# Shaping a nanobody against a DM2 domain

A tryptophan on one of the target's helices offers a binder two things at once: a broad ring to lean on and an NH group for hydrogen bonding. It belongs to a DM2 domain-containing protein from a candidate division WOR-3 bacterium, and the binder here is a nanobody (VHH). All structures and effects described are computed, and none rests on a binding measurement.

Target sequence: MPRGQALMNRTVKLTEAMQPVFGPGKTIKVRDINKKLWAYIKKHKLMSGEGPLMKRTIKLTPELQALMGKKVSVKVGEMMKLLWKYINANKLF

Starting nanobody: EVQLVESGGGTVQPGGSLRLSCEVSGTIVDYLNVGWDRQAPGKQRELVATIFAGGITIYADSVKGRFAISRDKDKNTVYLEMNNLKPEDTAVYYCDVEFLSAASLEFSNSWGQGTQVTVSS

This is the structural model for those sequences.
Amino acid sequence: MPRGQALMNRTVKLTEAMQPVFGPGKTIKVRDINKKLWAYIKKHKLMSGEGPLMKRTIKLTPELQALMGKKVSVKVGEMMKLLWKYINANKLF
Amino acid sequence: EVQLVESGGGTVQPGGSLRLSCEVSGTIVDYLNVGWDRQAPGKQRELVATIFAGGITIYADSVKGRFAISRDKDKNTVYLEMNNLKPEDTAVYYCDVEFLSAASLEFSNSWGQGTQVTVSS
Repeated sequence: MPRGQALMNRTVKLTEAMQPVFGPGKTIKVRDINKKLWAYIKKHKLMSGEGPLMKRTIKLTPELQALMGKKVSVKVGEMMKLLWKYINANKLF
Repeated sequence: EVQLVESGGGTVQPGGSLRLSCEVSGTIVDYLNVGWDRQAPGKQRELVATIFAGGITIYADSVKGRFAISRDKDKNTVYLEMNNLKPEDTAVYYCDVEFLSAASLEFSNSWGQGTQVTVSS
């Protein structure tokens, strides 16, 4: 099996709050989480800033705030941590 | 760009222990999902362990309770502690990171050259 295939085929349950970002289904594959998240960020032009990518800033829409907390913005690295904390806290994986 | 160097492999007897290291450059490992895969001769590469951004860990059933994945933010390094090693753990172990390219905003994976672990008497 190629590297990561077993993990990337595992599914994460989707809450209703996640659906505006990740789609209307009840589950999503791990491989699609980052694809969907960053498609949403690009579509809504939420990233700003310069320098290393993980230090750049993401504006949090109300939909992202439902997952990540009521902040105006977060750094890319923090956003990634907050998403997985939400998934774990809700026992979605 | 992102580069990974695996180390810590070697030959041990059954029941032995090893700690693998994956030193990452070009990004900050604390923000990434980093995994260890392995590939034995004639077999497909399989997932061993993953540490997610935020610190959640998962393991393959075959290694649960024997292996532990961790990271050191200050050294930008991910470790795999392997205890109670068995002959079936013999494989080349690869560290693997999923990262976002700043230029293309596309995700890709990077892995190193691997480190050999051999468990034999």

Numbering runs sequentially along each chain and follows no antibody scheme. The tryptophan is the target's W38, initially flanked by L100 and F107 of the binder's CDR3. Each step makes replacements in the binder, starting from the best design so far and judged against it.

## The CDR1 and CDR2 side of the interface

Step 1 combines G35W in CDR1 with S104T in CDR3. Neither old residue touches the target steadily. In simulations of the complex, the variant is predicted to bind far more favorably than the starting design, and both replacements are kept. W35 lies against the target's L7 and M8, while T104 makes no steady contact. A large ring supplying nonpolar surface where glycine offers none is the likely reason, although the two changes are not separated.

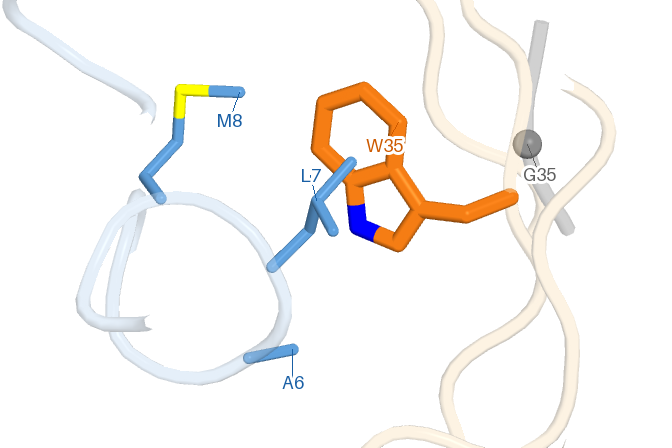
G35W beside the target's A6, L7 and M8, with the old residue in gray, the new one in orange and target residues in blue. These views use one predicted model apiece and draw its polar contacts as dashes; a bond that most other predictions lack is treated as absent in the text.

Step 2 makes L32V and I58L. L32 grazes the target's M54, and I58 rests on its F93. Owing to this pair, the complex is predicted to strengthen, and both carry forward. V32 has no steady contact, but L58 reaches the target's R10 as well as F93, perhaps because leucine branches farther from the backbone. In CDR3, L100 gains the target's M54, and the backbone of L105 hydrogen-bonds to W38.

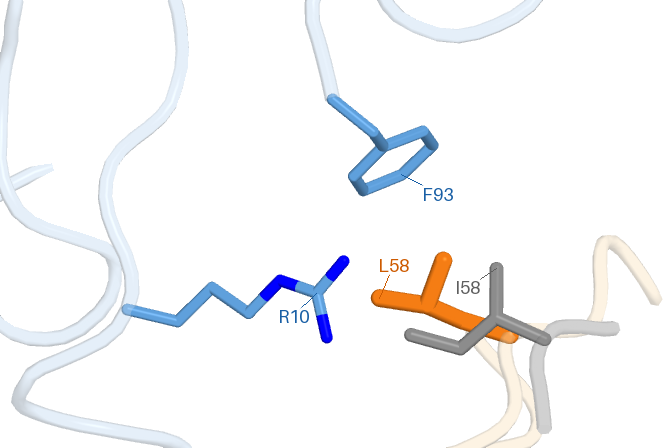
I58L with the target's R10 and F93.

Step 3 is Y59H, at a CDR2 position with no steady target contact. The computed affinity, set against the best design so far, comes out ahead, so H59 stays. The histidine makes no steady contact either, and a hydrogen bond from the L105 backbone to the target's K42 disappears. The contacts do not explain this gain.

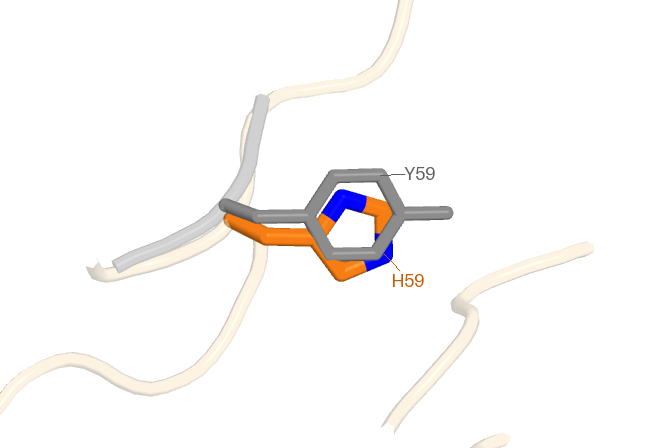
Y59H, with no target residue near enough to be drawn.

## Across the helices, from K81 to K42

Step 4 brings D30Y, A53Y and F107L. D30 forms a salt bridge with the target's K81, A53 sits against its M80 and K81, and F107 spans its N34, K35, W38 and M80. If these are introduced, the predicted verdict is severe impairment, and they are dropped. The pose shifts. Y30 has no steady contact, L107 retains only N34 and K35, and Y53 reaches the target's M54, V76 and M80 and hydrogen-bonds to W38. These new contacts apparently cannot repay the lost charge pair and ring packing.

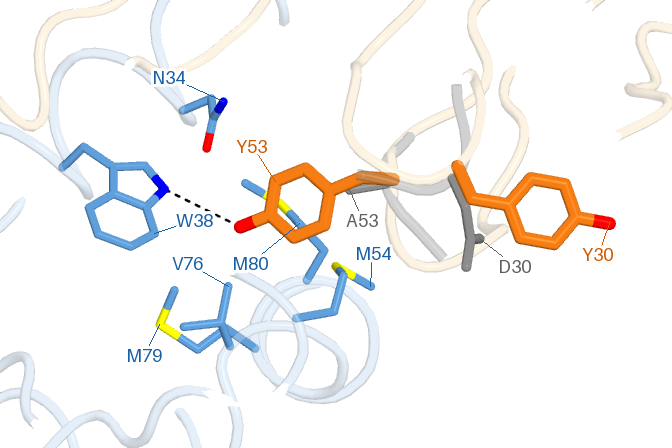
A53Y and D30Y near the target's W38, M54, V76 and M80, with the old binder laid onto the new pose.

Step 5 pairs I56T with E106T. I56 lies on the target's N88, and E106 forms a salt bridge with its K42. The model suggests that affinity ends up lower than before, so neither is retained. T56 still meets N88, but T106 only brushes K42. Giving up the negative charge beside that lysine is a plausible cost.

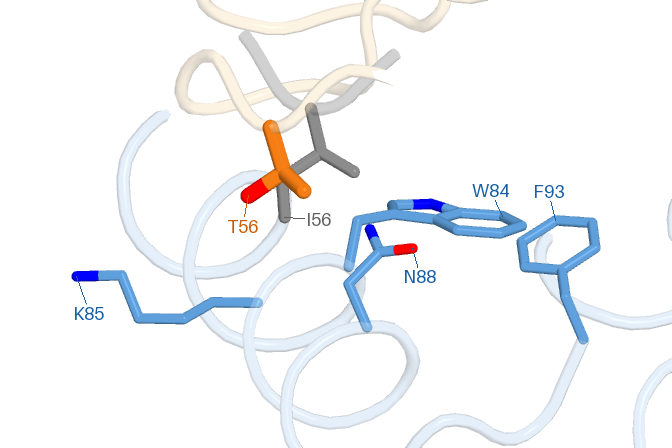
I56T among the target's W84, K85, N88 and F93.

Step 6 makes L58M and A102V. L58 touches the target's R10 and F93, and A102 its L53. This variant is predicted to bind less favorably than the best design so far, and it is set aside. M58 keeps F93 but not R10. V102 stays on L53, while nearby L100 loses the target's M54. The bulkier valine may disturb the seating of CDR3, but either replacement could be responsible.

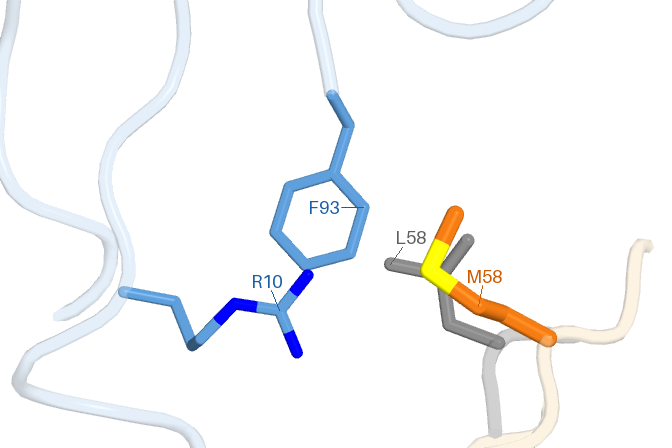
L58M with the target's R10 and F93.

Step 7 introduces E98Q and E106G. E98 hydrogen-bonds to the target's N34, and E106 pairs with its K42. With these changes the modelled complex weakens greatly, and both are discarded. Q98 preserves the hydrogen bond and touches the target's M8, whereas G106 just skims W38. Removing two acids probably suits this lysine- and arginine-rich site poorly, and glycine may also loosen the loop.

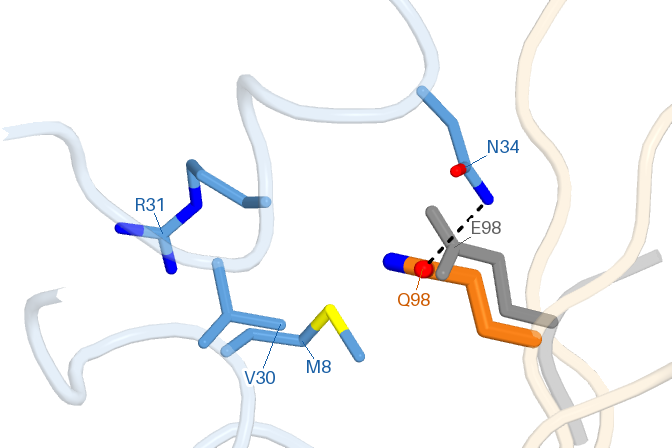
E98Q near the target's M8, V30, R31 and N34.

## The nonpolar surface around L53 and M54

Step 8 combines D30L, A53M and L100E. D30 pairs with the target's K81, A53 meets its M80 and K81, and L100 nestles among its W38, L53 and M54. Predicted affinity falls far behind, and the variant is abandoned. No reliable pose emerges, so its contacts are unknown. Chemically, it removes an acid from a lysine and puts one on a nonpolar patch, and both moves are likely to be costly.

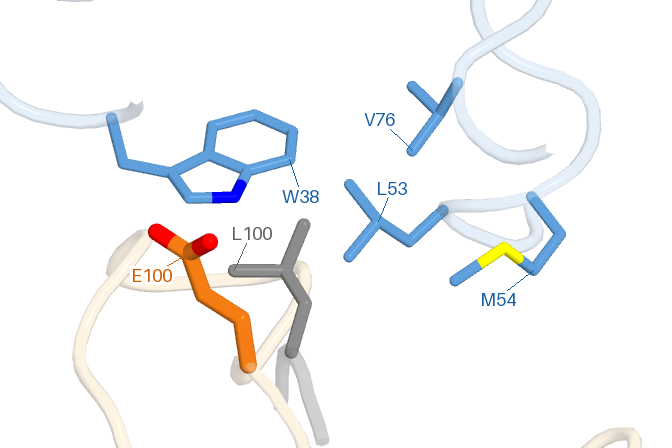
L100E with the target's W38, L53, M54 and V76.

Step 9 makes F52A and F107P. F52 rests on the target's W84 and F93, and F107 on its N34, K35, W38 and M80. The computed verdict for binding is a large impairment, and both phenylalanines stay. In a shifted pose, A52 keeps only W84, and P107 only N34 and K35. The small side chains probably leave uncovered much of the nonpolar surface that the rings bury.

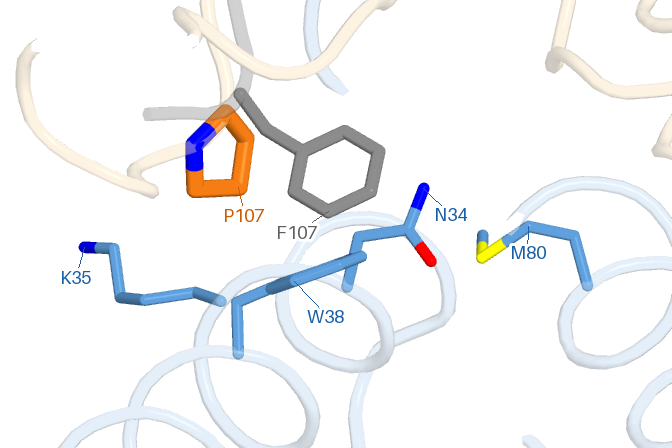
F107P beside the target's N34, K35, W38 and M80.

Step 10 undoes two earlier replacements with W35G and H59Y, and adds E98W. W35 touches the target's G4, L7 and M8, H59 has no steady partner, and E98 bonds to the target's N34. The model puts affinity far lower than before, so none is adopted. The binder cannot be placed with confidence. The loss fits the earlier gains involving W35 and H59, though a bulky ring at polar position 98 may add to it.

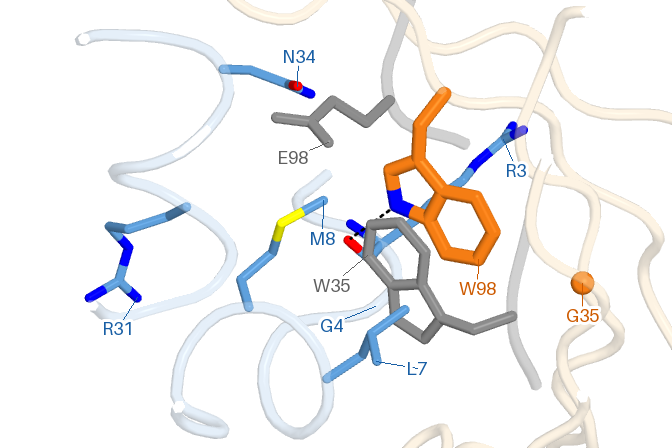
E98W and W35G near the target's L7, M8, R31 and N34.

Step 11 brings Y31E, L100Y and E106D. Y31 lies against the target's M54, G77 and K81, L100 against its W38, L53 and M54, and E106 pairs with its K42. The simulated variant is expected to bind much less favorably and is not kept. Its pose is uncertain. Glutamate may be a poor substitute for the ring on M54, tyrosine may crowd leucine's niche, and the shorter aspartate may struggle to reach K42.

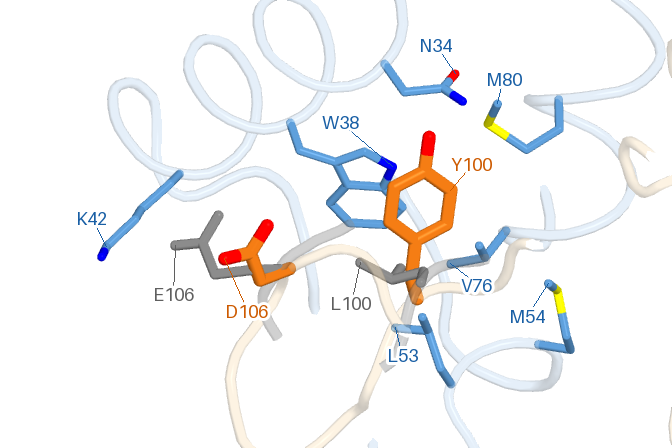
L100Y and E106D with the target's W38, K42, L53 and M54.

Step 12 pairs G54S with S101P. The binder's G54 only grazes the target's K81, and S101 its L53. Owing to these changes, the complex is expected to weaken sharply, and both are dropped. No trustworthy pose is found, and such light contacts hardly explain the loss. Loop shape might, since glycine permits backbone angles that serine disfavors, and proline restricts the backbone.

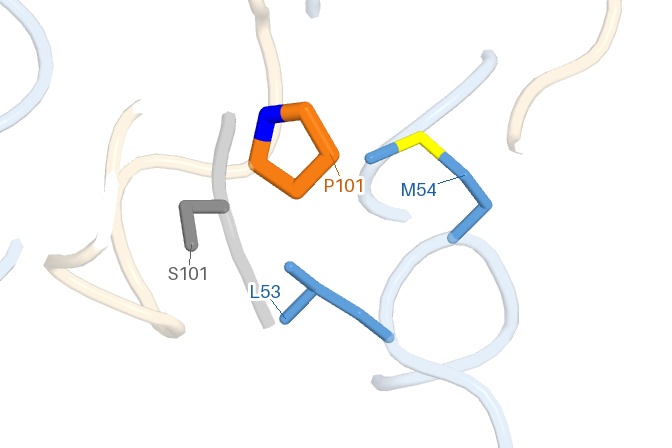
S101P near the target's L53 and M54, with the variant laid onto the earlier design's pose.

## The tryptophans W38 and W84

Step 13 makes F52L and F107Y. F52 covers the target's W84 and F93, and F107 its N34, K35, W38 and M80. Set against the best design so far, predicted affinity comes out far behind, and neither carries forward. L52 keeps both partners. Y107 retains N34 and hydrogen-bonds to W38 but loses K35 and M80, while the binder's N33 leaves the target's W84. Even conservative replacements seem able to spoil a close fit, and an added hydrogen bond need not compensate.

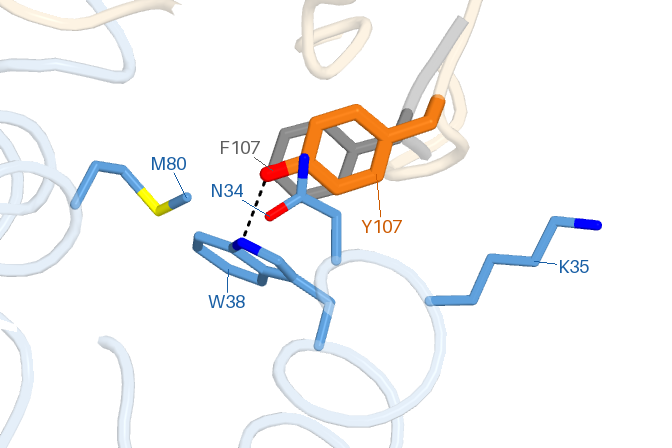
F107Y with the target's N34, K35, W38 and M80.

Step 14 introduces D30E and N33S. D30 pairs with the target's K81, and N33 rests against its W84. With both in place, the predicted result is a heavy impairment, so they are discarded. E30 maintains the salt bridge, but S33 scarcely reaches W84, and the L105 backbone loses its bond to the target's W38. Side-chain length may matter here even when charge and polarity are preserved.

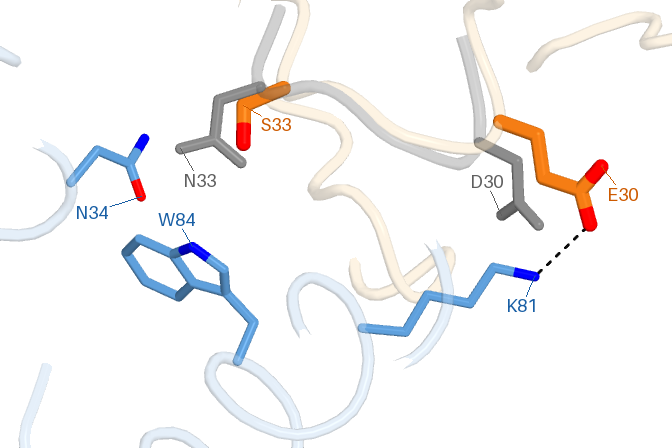
D30E and N33S near the target's N34, K81 and W84.

Step 15 combines L105K with F107Y. L105 touches the target's M47 and L53 and bonds through its backbone to W38, while F107 spans the target's N34, K35, W38 and M80. The model suggests much lower affinity, and the variant is set aside. It yields no dependable pose. Lysine would bring charge to a nonpolar patch near the target's positive K42, though F107Y may share the blame.

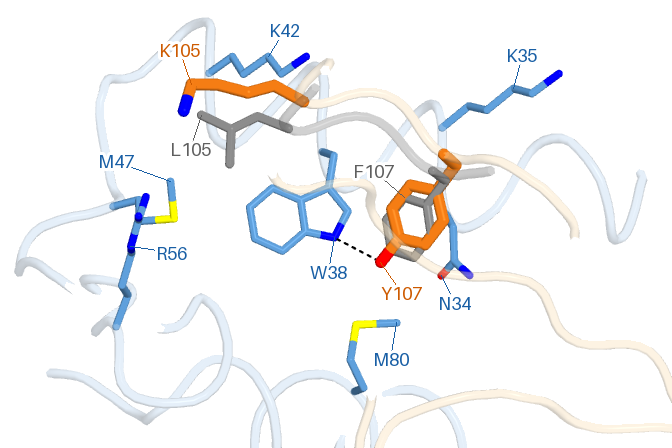
F107Y and L105K among the target's W38, K42, M47 and M80.

Step 16 makes F52W, L100E and A102Y. F52 meets the target's W84 and F93, L100 its W38, L53 and M54, and A102 its L53. In simulations the variant is predicted to bind far less favorably, and all three are dropped. Its placement is unresolved. A charge again lands on the nonpolar patch, and the two enlarged side chains may not fit.

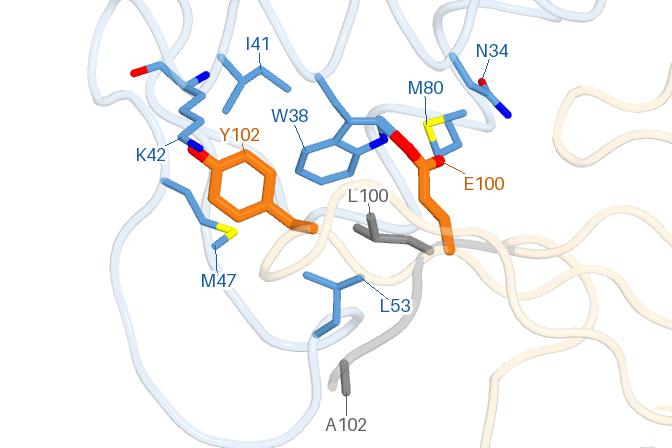
L100E and A102Y near the target's W38, K42, M47 and L53.

## The interface edges near N88, K81 and R10

Step 17 pairs I56Q with D96G. I56 lies on the target's N88, and D96 touches its R3. These changes weaken the modelled complex and are not retained. Q56 still meets N88, G96 has no steady contact, and the salt bridge from D30 to the target's K81 is lost. As in step 5, a more polar residue at 56 accompanies the removal of an acid, so either could explain the decline.

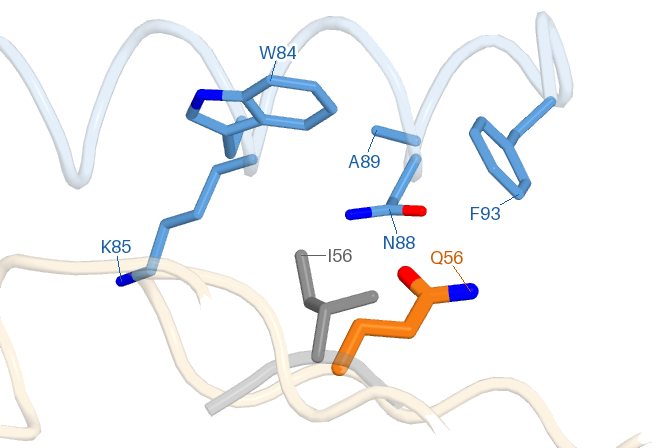
I56Q with the target's W84, K85, N88 and F93.

Step 18 brings D30E and G54Q. D30 pairs with the target's K81, which G54 lightly brushes. Computed affinity trails the best design so far by a wide margin, and both are discarded. The pose shifts: Q54 lodges against the target's M80 and W84, E30 has no steady contact, and the binder's Y31 and N33 leave K81 and W84 respectively. A side chain at 54 may push the neighboring loops out of position.

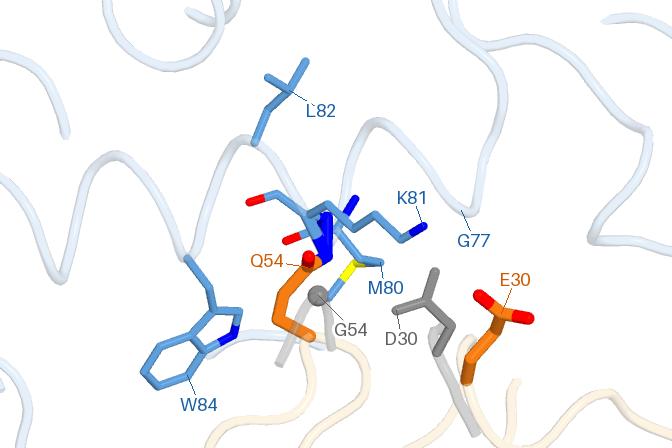
G54Q and D30E near the target's G77, M80, K81 and W84.

Step 19 combines I28N, L58M and A103R. I28 and A103 have no steady target contact, and L58 touches the target's R10 and F93. If these are introduced, the predicted verdict is improvement, and all three are kept. N28 and R103 make no steady contact, while M58 holds both partners and adds the target's V30. W35 moves from the target's L7 and M8 to its V30 and R31, and framework D37 forms a salt bridge with R31. This rearrangement may underlie the gain, but L58M also appears in the decline of step 6, so methionine cannot take the credit alone.

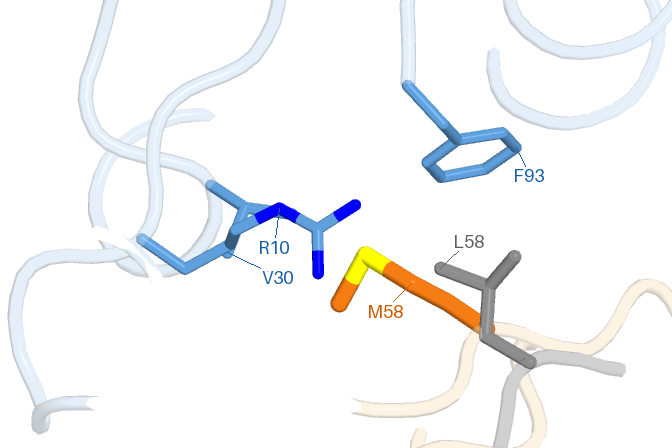
L58M with the target's R10, V30 and F93.

## What the target wants from a binder

The best design overall comes from step 19. It carries I28N, L32V, G35W, I58M, Y59H, A103R and S104T, has a confidently modelled interface, and is predicted to bind far better than the start.

Final nanobody: EVQLVESGGGTVQPGGSLRLSCEVSGTNVDYVNVWWDRQAPGKQRELVATIFAGGITMHADSVKGRFAISRDKDKNTVYLEMNNLKPEDTAVYYCDVEFLSARTLEFSNSWGQGTQVTVSS

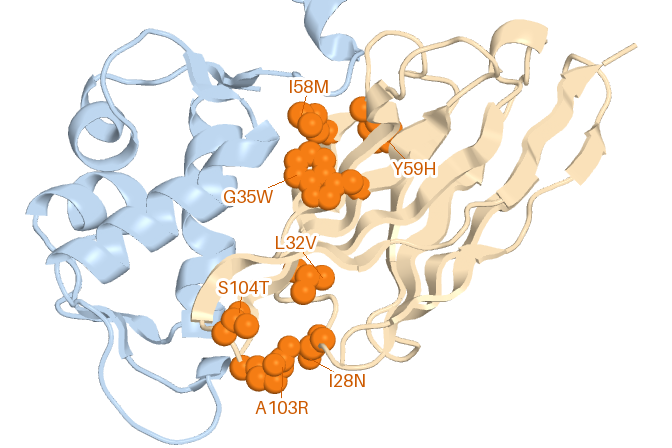
The whole final complex, with the target in pale blue, the binder in pale orange and side chains that differ from the start as orange spheres.

Most replacements come in groups, so these preferences are inferences. The predictions favor nonpolar cover for both target tryptophans. The binder's L100, L105 and F107 serve the patch formed by W38, M47, L53 and M80, while F52 and N33 meet W84. They also favor tryptophan at binder position 35, tyrosine at 31, isoleucine at 56, and leucine or methionine at 58 against the target's R10 and F93. Histidine at 59 helps for reasons the contacts do not reveal.

Acids are favored opposite the target's positive residues: D30 at K81, E106 at K42, and D37 and D96 at R31, with E98 beside N34. The predictions argue against removing these acids, placing charge at binder positions 100 or 105, exchanging the phenylalanines at 52 and 107, or enlarging the small residues at 53, 54 and 102.